# An antibody Fv against the sheet and loops of adrenal ferredoxin

This site on adrenal ferredoxin, a small iron-sulfur electron carrier, poses a problem of mixed chemistry. Acidic and basic side chains lie among a few hydrophobic ones, on strands and loops that also expose backbone groups. A binder has to cover the nonpolar surface while compensating the polar groups it takes away from water.

The target sequence: SSSEDKITIHFINRDGEKLTTQGKIGDSLLDVVVENNLDIDGFGACEGTLACSTCHLIFEDHIYEKLDAITDEENDMLDLAYGLTDRSRLGCQIYLTKSMDNMTVRVPDAVADARQSVDVGKNS

The starting Fv: VH: QVQLVQSGAEVKKPGASVKVSCKAFGYTFKDHLMHWVRQAPGQGLEWVGWIMPGRGATRYAQKFQGRVTMTRDTSISTAYMELSRLRSDDTAVYYCARGKDWFEGYVGDYWGQGTMVTVSS VL: DIQMTQSPSSVSASVGDRVTIACQASQSISNFLNWYQQRPGKAPQLLIYKASTLESGVPSRFSGSGSGTDFTLTINSLQPEDFATYYCQQDLTNPLTFGGGTKLEIK

Backbone model:
């Protein structure tokens, strides 16, 4: 593929670590995390079906203001997210564009949420 | 309004340990990385590591791994750096520096006044 | 680790001069390059981040440019308060690394 089809994205993990990777224009941010095996614990548990809020990401202002309008379905699920901000979206609903090249997105701090979300998808 | 205030100068003998504090004012302490950077007399800046105060996660430069420990007390908005087994070449001013925001966490936008640590041989 | 090389190590200039300071990374760091000013006896102060974005309160005579491996800090019309040491720093990846510094001295 050509370099024009790929952009660089920086994820700030919950520990403060910057995880730098590439994604193809047209992929969702969830696709980027999954396809690059990024070490973001618990991210995207519902695989983009809007059945969870675990792909919650926080965007820079200049990126957020240009995102496609949030749908009622995404908004309803996003409202259940811990650490909600005025620049929050679900990453499975955000598709890469060229203007997003070198953008930084933050994974919300889930310290309190990690304890409360332990029983999602139980085994045994 | 953002301000970082560090503990006073220290004089130590080789082999001792030093613990420098950095008290934060004017912002939400646990939401910003805290970096530690040192500067030997007449020399440049050298990154020592960072701590994420909210989670306590740390990252150290390899050179200091095994000798440095960074901690924090979120109840008093204070970060600490402890350096053990001191050598004369650890003589430096030690700065704390705040990560600008959670998007630019590796950018130091506010710095403490510095703490001189002198290790006499 | 990413090595940062600054040049020159020192420069003498007069008030009103234009000065450029170069910084080179050992590998591409995109635009993840910051510039700091350190006056004698003081802590460093942020001037520029993301290669070219001026920090709030920094005079417009400072500008940064470059991407990839080659970066430049330019100071137009030097003022007396600009005589200091300048450091570049990459922030793409740990360990964060600084250039060796450029001391700007009055001629």
């Amino acid at each position: 593929s050509s370099s024009e089809d790929k952009i660089t994205i920086h994820f700030i993990n919950r520990d403060g670590e910057k995880l730098t990777t590439q994604g193809k224009i047209g992929d969702s941010l969830l696709d980027v995390v999954v396809e690059n095996n990024l070490d973001i614990d618990g991210f995207g548990a519902c695989e983009g079906t809007l059945a969870c809020s675990t792909c919650h990401l926080i965007f820079e202002d200049h990126i957020y203001e240009k995102l496609d309008a949030i749908t009622d379905e995404e908004n309803d699920m996003l409202d259940l997210a811990y650490g909600l901000t005025d620049r929050s979206r679900l990453g499975c609903q955000i598709y890469l564009t060229k203007s997003m090249d070198n953008m930084t997105v933050r994974v919300p701090d889930a310290v309190a949420d990690a304890r409360q979300s332990v029983d999602v998808g139980k085994n045994s | 309004q953002v301000q970082l205030v560090q503990s006073g100068a220290e004089v130590k003998k080789p082999g001792a340990s030093v613990k420098v504090s950095c008290k934060a004012f004017g912002y939400t302490f646990k939401d910003h990385l805290m970096h530690w950077v040192r500067q030997a007399p007449g020399q440049g800046l050298e990154w020592v590591g960072w701590i994420m105060p909210g989670r306590g996660a740390t990252r150290y430069a390899q050179k200091f791994q095994g000798r440095v420990t960074m901690t924090r007390d979120t109840s008093i908005s204070t970060a600490y750096m402890e350096l053990s087994r001191l050598r004369s070449d650890d003589t430096a001013v030690y700065y704390c520096a705040r990560g600008k925001d959670w998007f630019e966490g590796y950018v130091g936008d506010y710095w403490g006044q510095g703490t001189m640590v002198t290790v006499s041989s | 680790d990413i090595q940062m090389t600054q040049s020159p190590s020192s420069v003498s200039a007069s008030v009103g001069d234009r000065v450029t300071i170069a910084c080179q990374a050992s590998q591409s760091i995109s635009n993840f390059l910051n510039w700091y000013q350190q006056r004698p006896g003081k802590a460093p102060q942020l001037l520029i981040y993301k290669a070219s974005t001026l920090e709030s309160g920094v005079p417009s005579r400072f500008s940064g440019s470059g991407s990839g491996t080659d970066f430049t800090l330019t100071i137009n019309s030097l003022q007396p308060e600009d005589f200091a040491t300048y450091y570049c720093q990459q922030d793409l990846t740990n360990p964060l690394t600084f250039g060796g510094g450029t001391k700007l001295e009055i001629k």

All structures and binding effects here are model predictions, and experiments might show something different. Binder residues carry H: or L: for the heavy or light chain, and target residues have no prefix. Numbering runs sequentially along each chain, not by an antibody scheme. Each round is compared with the reference, the best design up to that point.

## The heavy-chain loops

Round 1 changes H:glycine 105 to valine, at a CDR-H3 position with no persistent target contact. The predicted effect on binding is favorable, and the variant becomes the reference. The valine rests against Ile12, and L:Asn94 gains a hydrogen bond to Glu17. A small branched side chain probably helps by covering hydrophobic surface, and it may also stiffen the loop.

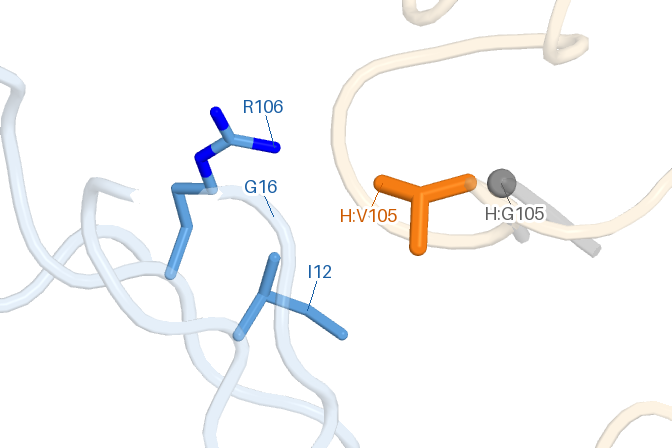
H:glycine 105 to valine near Ile12, Gly16 and Arg106, with the old residue in gray, the new in orange and the target in blue. In every panel, a dashed line is a polar contact in that particular model; only those that persist from model to model count as bonds in the text.

Round 2 changes H:phenylalanine 103 to glutamine. This CDR-H3 ring lies across two target segments, Ile58 to Glu60 and Thr104 to Arg106. The prediction: a far worse binder. No reliable pose emerges, but a flexible, polar amide is presumably a poor substitute for such a broad nonpolar face.

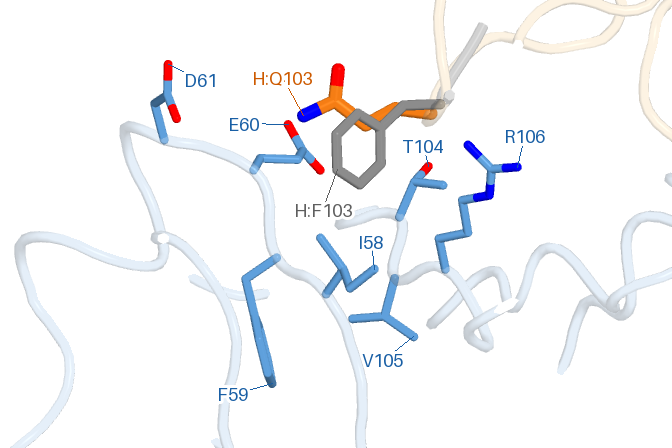
H:phenylalanine 103 to glutamine, with Ile58, Phe59, Glu60, Thr104, Val105 and Arg106.

Round 3 changes H:tyrosine 106 to serine in the same loop. The tyrosine leans on Lys18 and hydrogen bonds to the backbone of Gly16 and Lys18. Against the reference, the variant ranks far lower for predicted binding. Its placement is uncertain, though serine is probably too short to reach that strand, despite keeping a hydroxyl.

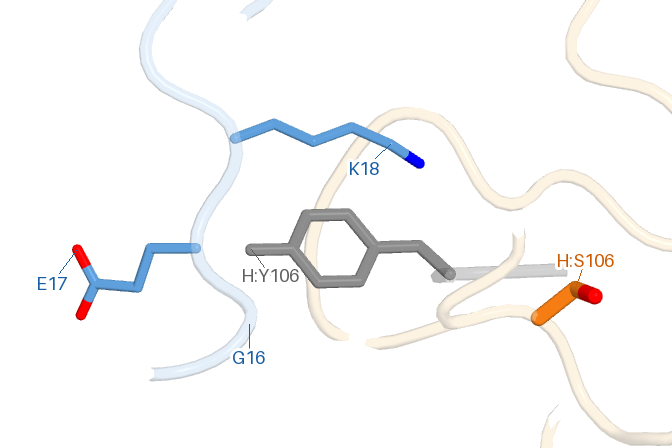
H:tyrosine 106 to serine, beside Gly16, Glu17 and Lys18.

Round 4 combines H:leucine 33 to valine in CDR-H1 with H:arginine 55 to aspartate in CDR-H2. The leucine grazes Gly16. The arginine lies against the like-charged Arg14, forms salt bridges with Asp15 and Asp109, and bonds to the Asp109 backbone. Under these changes, predicted affinity falls steeply, and no dependable pose remains. A carboxylate facing two aspartates is a plausible cause, although the two changes are not separated.

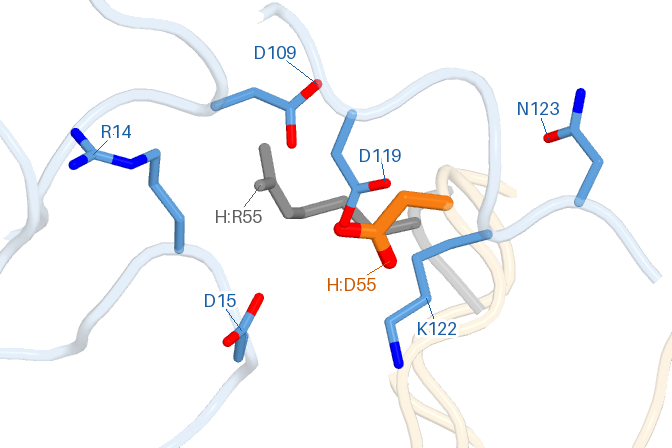
H:arginine 55 to aspartate, laid onto the reference pose near Arg14, Asp15 and Asp109.

## The light chain around His10 and Glu17

Round 5 changes L:serine 30 to leucine in CDR-L1, where the serine hydrogen bonds to Asn102. The computed effect on binding is favorable, so the leucine joins H:Val105 in the reference. It brushes Thr8, His10 and Asn102, while H:Arg55 loses its salt bridge to Asp15. Some extra nonpolar cover may help, but such light contacts do not fully explain the gain.

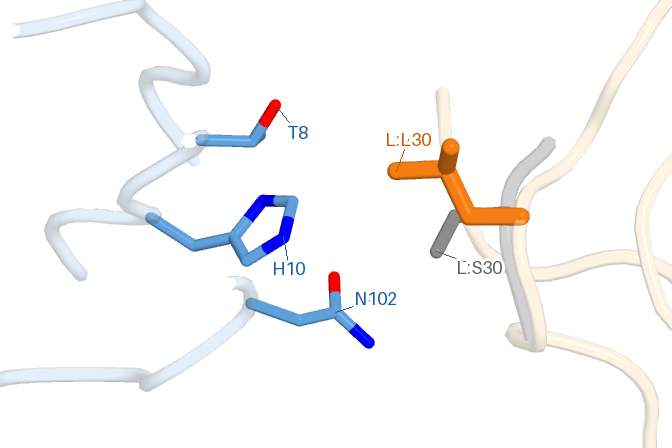
L:serine 30 to leucine, with Thr8, His10 and Asn102.

Round 6 changes L:asparagine 94 to histidine in CDR-L3, where the asparagine now only skims Glu17. The modelled result: a worse binder. Histidine meets Glu17 just as lightly, while H:Met52 gains contact with Arg14 and H:Arg59 settles against Glu17. Nothing in these contacts accounts for the loss.

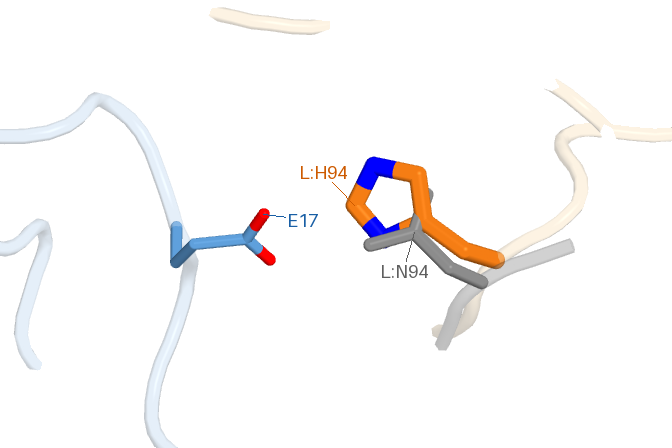
L:asparagine 94 to histidine, beside Glu17.

Round 7 pairs L:phenylalanine 32 to tyrosine in CDR-L1 with L:leucine 92 to phenylalanine in CDR-L3. L:Phe32 sits against His10, and L:Leu92 lightly meets His10, Lys18 and Thr20. Compared with the reference, the pair ranks far lower for predicted binding. The complex cannot be placed with confidence. Two enlarged side chains might crowd His10, or one alone might be responsible.

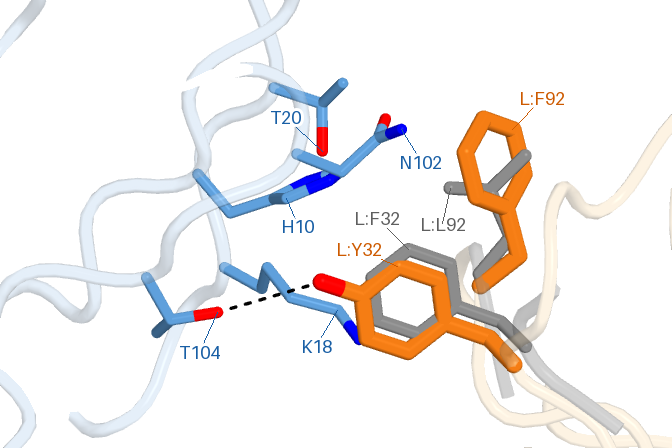
L:phenylalanine 32 to tyrosine and L:leucine 92 to phenylalanine, near His10, Lys18 and Thr20.

Round 8 changes L:leucine 30 to glutamate, at the fringe of Thr8, His10 and Asn102. With this change, expected affinity moves downward. Glutamate hydrogen bonds to His10 and H:Arg55 regains its Asp15 salt bridge, but the bonds from L:Asn31 to Asn102 and from H:Tyr106 to Gly16 disappear. Both serine and glutamate make a hydrogen bond here and both trail leucine, suggesting that such bonds do not repay the cost of shedding water.

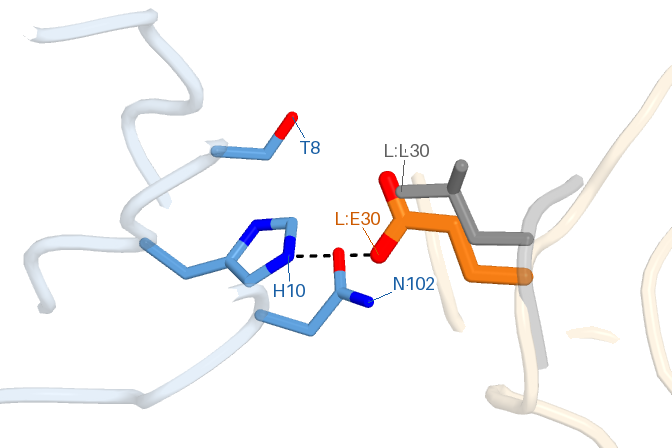
L:leucine 30 to glutamate, with Thr8, His10 and Asn102.

## The Asp15 loop and the aromatic contacts

Round 9 changes H:arginine 55 to tyrosine. In this reference, the arginine lies against Arg14 and pairs with Asp109. The predicted effect on binding is about neutral, and the arginine stays. Tyrosine keeps the Arg14 contact, giving up both the salt bridge and the closeness of two positive charges. Those effects may roughly cancel.

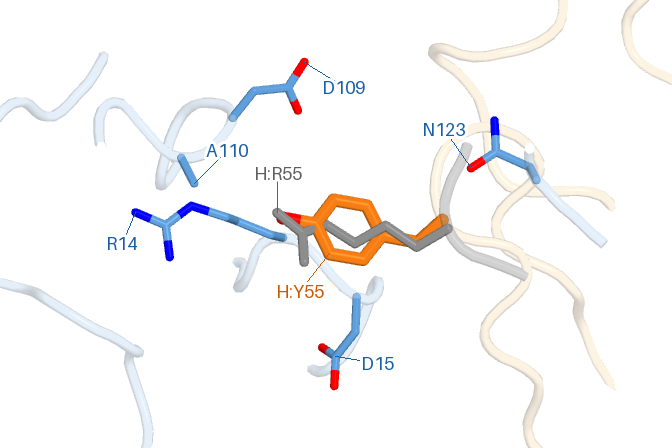
H:arginine 55 to tyrosine, near Arg14, Asp15 and Asp109.

Round 10 combines H:phenylalanine 103 to leucine with L:phenylalanine 32 to asparagine. The first ring spans the Ile58 and Val105 segments, and the second covers His10. The prediction for the pair: a much worse binder. Leucine retains only Glu60 and Thr104, asparagine scarcely reaches His10 and Lys18, and H:Arg55 loses its Asp109 salt bridge. Reduced packing is the likely cause, though each ring's share is unknown.

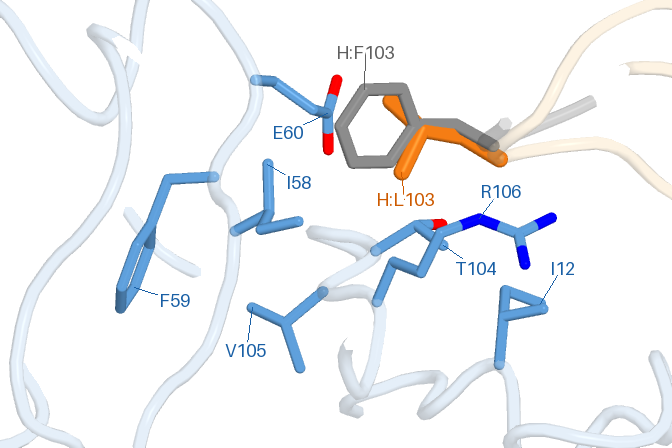
H:phenylalanine 103 to leucine, with Ile58, Phe59, Glu60 and Thr104 to Arg106.

Round 11 pairs H:phenylalanine 103 to leucine, over those same segments, with H:methionine 52 to asparagine in CDR-H2, where methionine rests on Asp15. Set against the reference, this variant ranks lower for computed binding. Asparagine keeps the Asp15 contact and adds a hydrogen bond to its backbone, but leucine again reaches only Glu60 and Thr104. That recurring loss points to the missing ring, without isolating it.

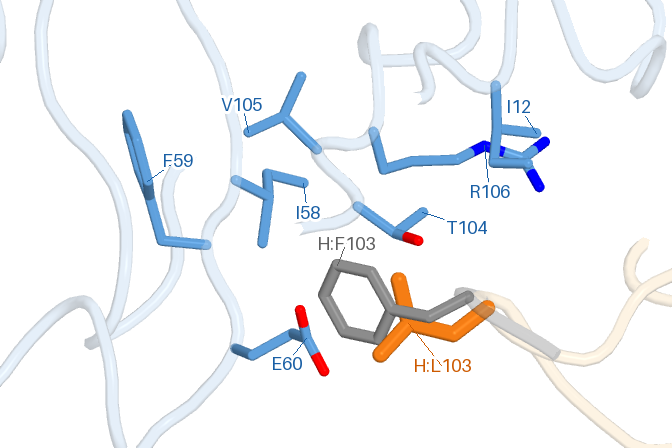
H:phenylalanine 103 to leucine, near Ile12, Ile58, Glu60 and Thr104.

Round 12 changes H:tryptophan 50 to tyrosine and L:phenylalanine 32 to tyrosine. The CDR-H2 tryptophan lies over Gly16 and Glu17, and the phenylalanine against His10. Under the two changes, modelled affinity drops sharply. H:Tyr50 trades packing for hydrogen bonds to the Asp15 and Glu17 backbone, while L:Tyr32 stays on His10 and bonds to it. Elsewhere, the bonds from H:Tyr106 to Gly16 and L:Asn31 to Asn102 are lost. The new polar contacts apparently cannot replace what they displace. L:Tyr32 also features in round 7, which makes it suspect, but it is never tested alone.

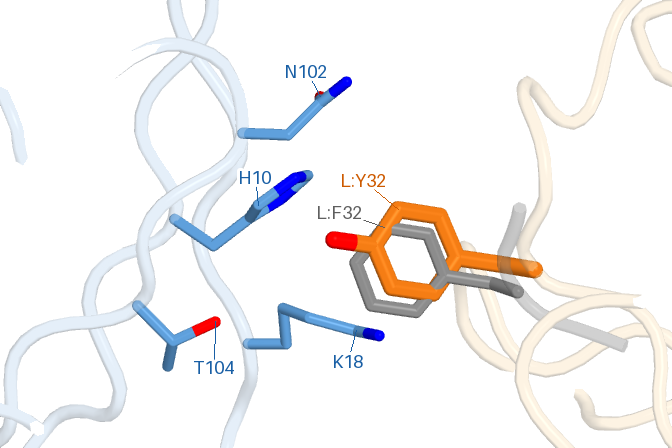
L:phenylalanine 32 to tyrosine, with His10, Lys18, Asn102 and Thr104.

## The Lys18 strand and the surface around Arg106

Round 13 combines H:valine 107 to lysine with L:leucine 92 to phenylalanine. The CDR-H3 valine has no lasting target contact, and the leucine grazes His10, Lys18 and Thr20. The computed effect on binding is essentially nil, and neither change is kept. Lysine also finds no steady partner. L:Phe92 hydrogen bonds to Lys18 through its own backbone, perhaps offsetting the loss of the salt bridge from L:Asp91 to Lys18. This apparent tolerance casts further suspicion on L:Tyr32 in round 7.

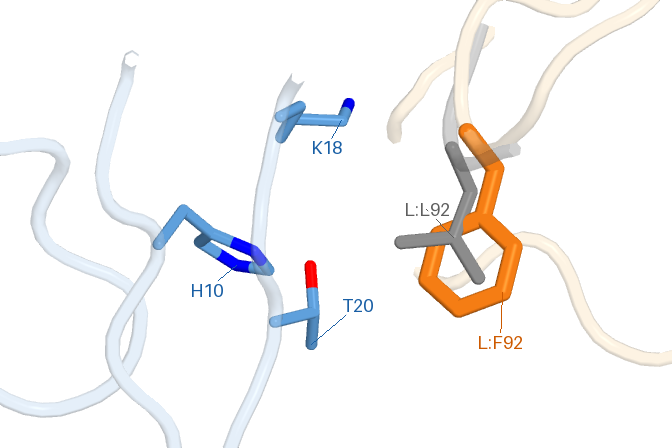
L:leucine 92 to phenylalanine, beside His10, Lys18 and Thr20.

Round 14 changes H:tyrosine 106 to histidine, replacing the ring that lies along Lys18 and bonds to the Gly16 and Lys18 backbone. The expected result: a weaker binder. Histidine keeps the Gly16 bond but loses both interactions with Lys18, and several contacts elsewhere rearrange. Taken with the serine variant, this suggests that the position needs tyrosine's reach to Lys18.

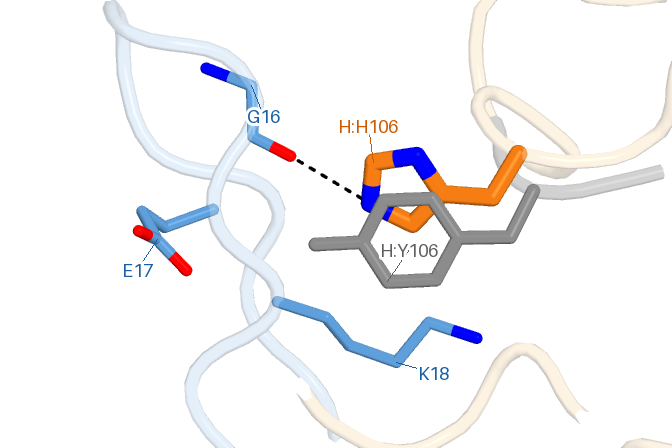
H:tyrosine 106 to histidine, with Gly16, Glu17 and Lys18.

Round 15 combines H:methionine 52 to arginine with H:tyrosine 106 to lysine. The methionine contacts Asp15, and the tyrosine holds Gly16 and Lys18. Relative to the reference, the variant ranks far lower for predicted binding. There is no trustworthy pose to inspect. Losing the tyrosine could be enough, given its other replacements, so little can be inferred about the arginine.

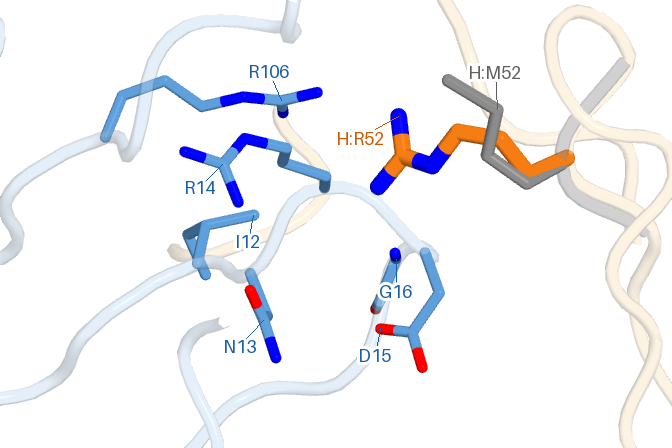
H:methionine 52 to arginine, laid onto the reference pose near Arg14, Asp15 and Gly16.

Round 16 changes H:alanine 57 to lysine in CDR-H2 and H:valine 105 to tryptophan. The alanine touches Asp15 and the valine Ile12. With both in place, predicted affinity declines. Lysine contacts Asp15 without forming a salt bridge. Tryptophan covers Ile12, Gly16 and Arg106 and bonds to the Gly16 backbone. The added contacts do not explain the decline, which might reflect strain around the large ring or a partly buried lysine charge.

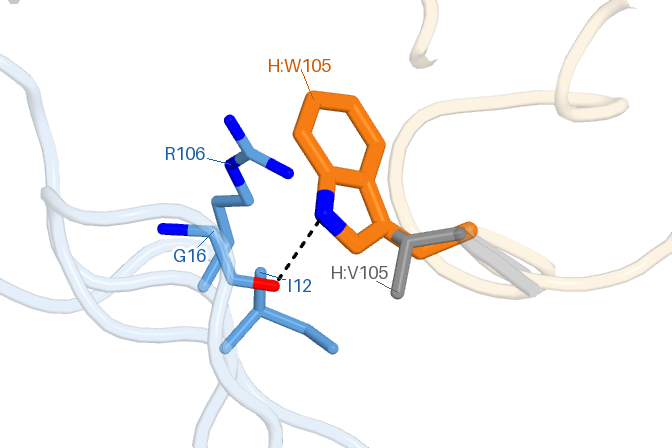
H:valine 105 to tryptophan, with Ile12, Gly16 and Arg106.

Round 17 pairs H:methionine 52 to asparagine with H:tryptophan 102 to methionine. H:Met52 rests on Asp15, while the CDR-H3 tryptophan contacts Ile58, Thr85 and Arg106 and bonds to Arg106 through its own backbone. The predicted effect on binding is favorable, and both changes enter the reference. H:Asn52 again adds a bond to the Asp15 backbone, and H:Met102 keeps the tryptophan's interactions except with Thr85. H:Arg55 shifts its salt bridge from Asp109 to Asp15 and bonds to the Arg14 backbone, with the two positive charges no longer close. H:Leu33 settles onto Gly16 as H:Tyr106 loses its bond there. A better polar fit around Asp15 may contribute, as may the more pliable methionine, but neither change can take the credit alone.

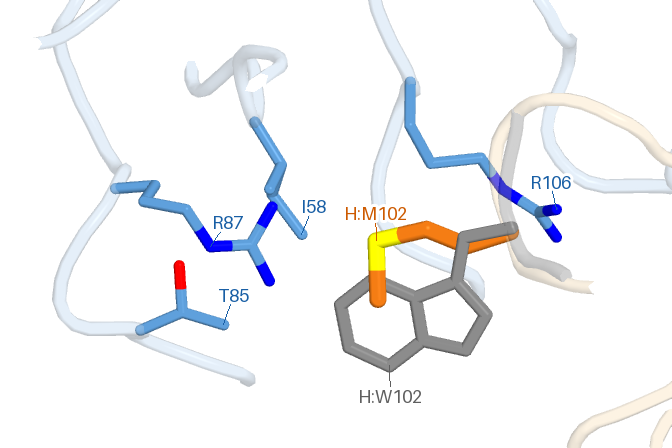
H:tryptophan 102 to methionine, with Ile58, Thr85, Arg87 and Arg106.

## The whole interface

The best design of the series is the round 17 variant, which carries H:Asn52, H:Met102, H:Val105 and L:Leu30. It ranks far above the start for predicted binding, and its interface is modelled with confidence.

Its sequence: VH: QVQLVQSGAEVKKPGASVKVSCKAFGYTFKDHLMHWVRQAPGQGLEWVGWINPGRGATRYAQKFQGRVTMTRDTSISTAYMELSRLRSDDTAVYYCARGKDMFEVYVGDYWGQGTMVTVSS VL: DIQMTQSPSSVSASVGDRVTIACQASQSILNFLNWYQQRPGKAPQLLIYKASTLESGVPSRFSGSGSGTDFTLTINSLQPEDFATYYCQQDLTNPLTFGGGTKLEIK

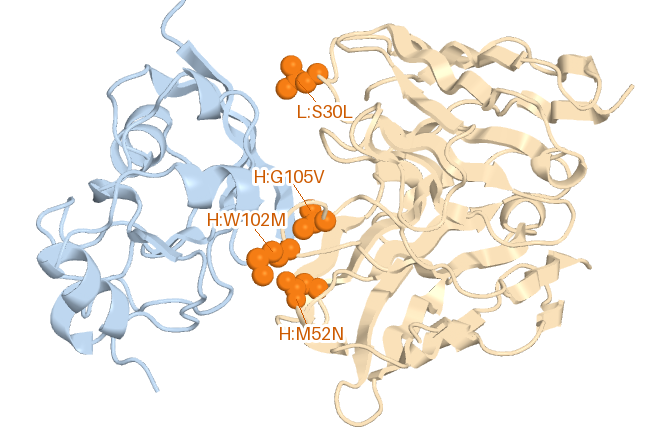
The whole complex, with the target pale blue, the binder pale orange and the side chains that differ from the start as orange spheres.

The predictions favor a binder built around two CDR-H3 rings: H:Phe103 spanning the Ile58 and Val105 segments, and H:Tyr106 lying along Lys18 and bonding to its backbone. They also favor keeping L:Phe32 on His10 and H:Trp50 over Gly16 and Glu17, although that evidence comes only from paired changes.

Around these rings, they favor moderate aliphatic side chains, with H:Val105 on Ile12 and L:Leu30 near His10. H:Asn52, bonding to the Asp15 backbone, is favored together with H:Met102 against Ile58 and Arg106. Arginine and tyrosine serve about equally at H:55 where they are compared, and asparagine is preferred to histidine at L:94. Salt bridges from H:Arg59 to Glu17, L:Lys50 to Glu60 and L:Asp91 to Lys18 are also present in the model, but none of those binder residues is varied.

The predictions argue against shrinking the CDR-H3 rings or putting an acid at L:30. Less certainly, they disfavor an acid at H:55, a hydroxyl on the L:32 ring, and a bulky H:105 combined with lysine at H:57. On this surface, an added hydrogen bond is not expected to make up for lost aromatic packing.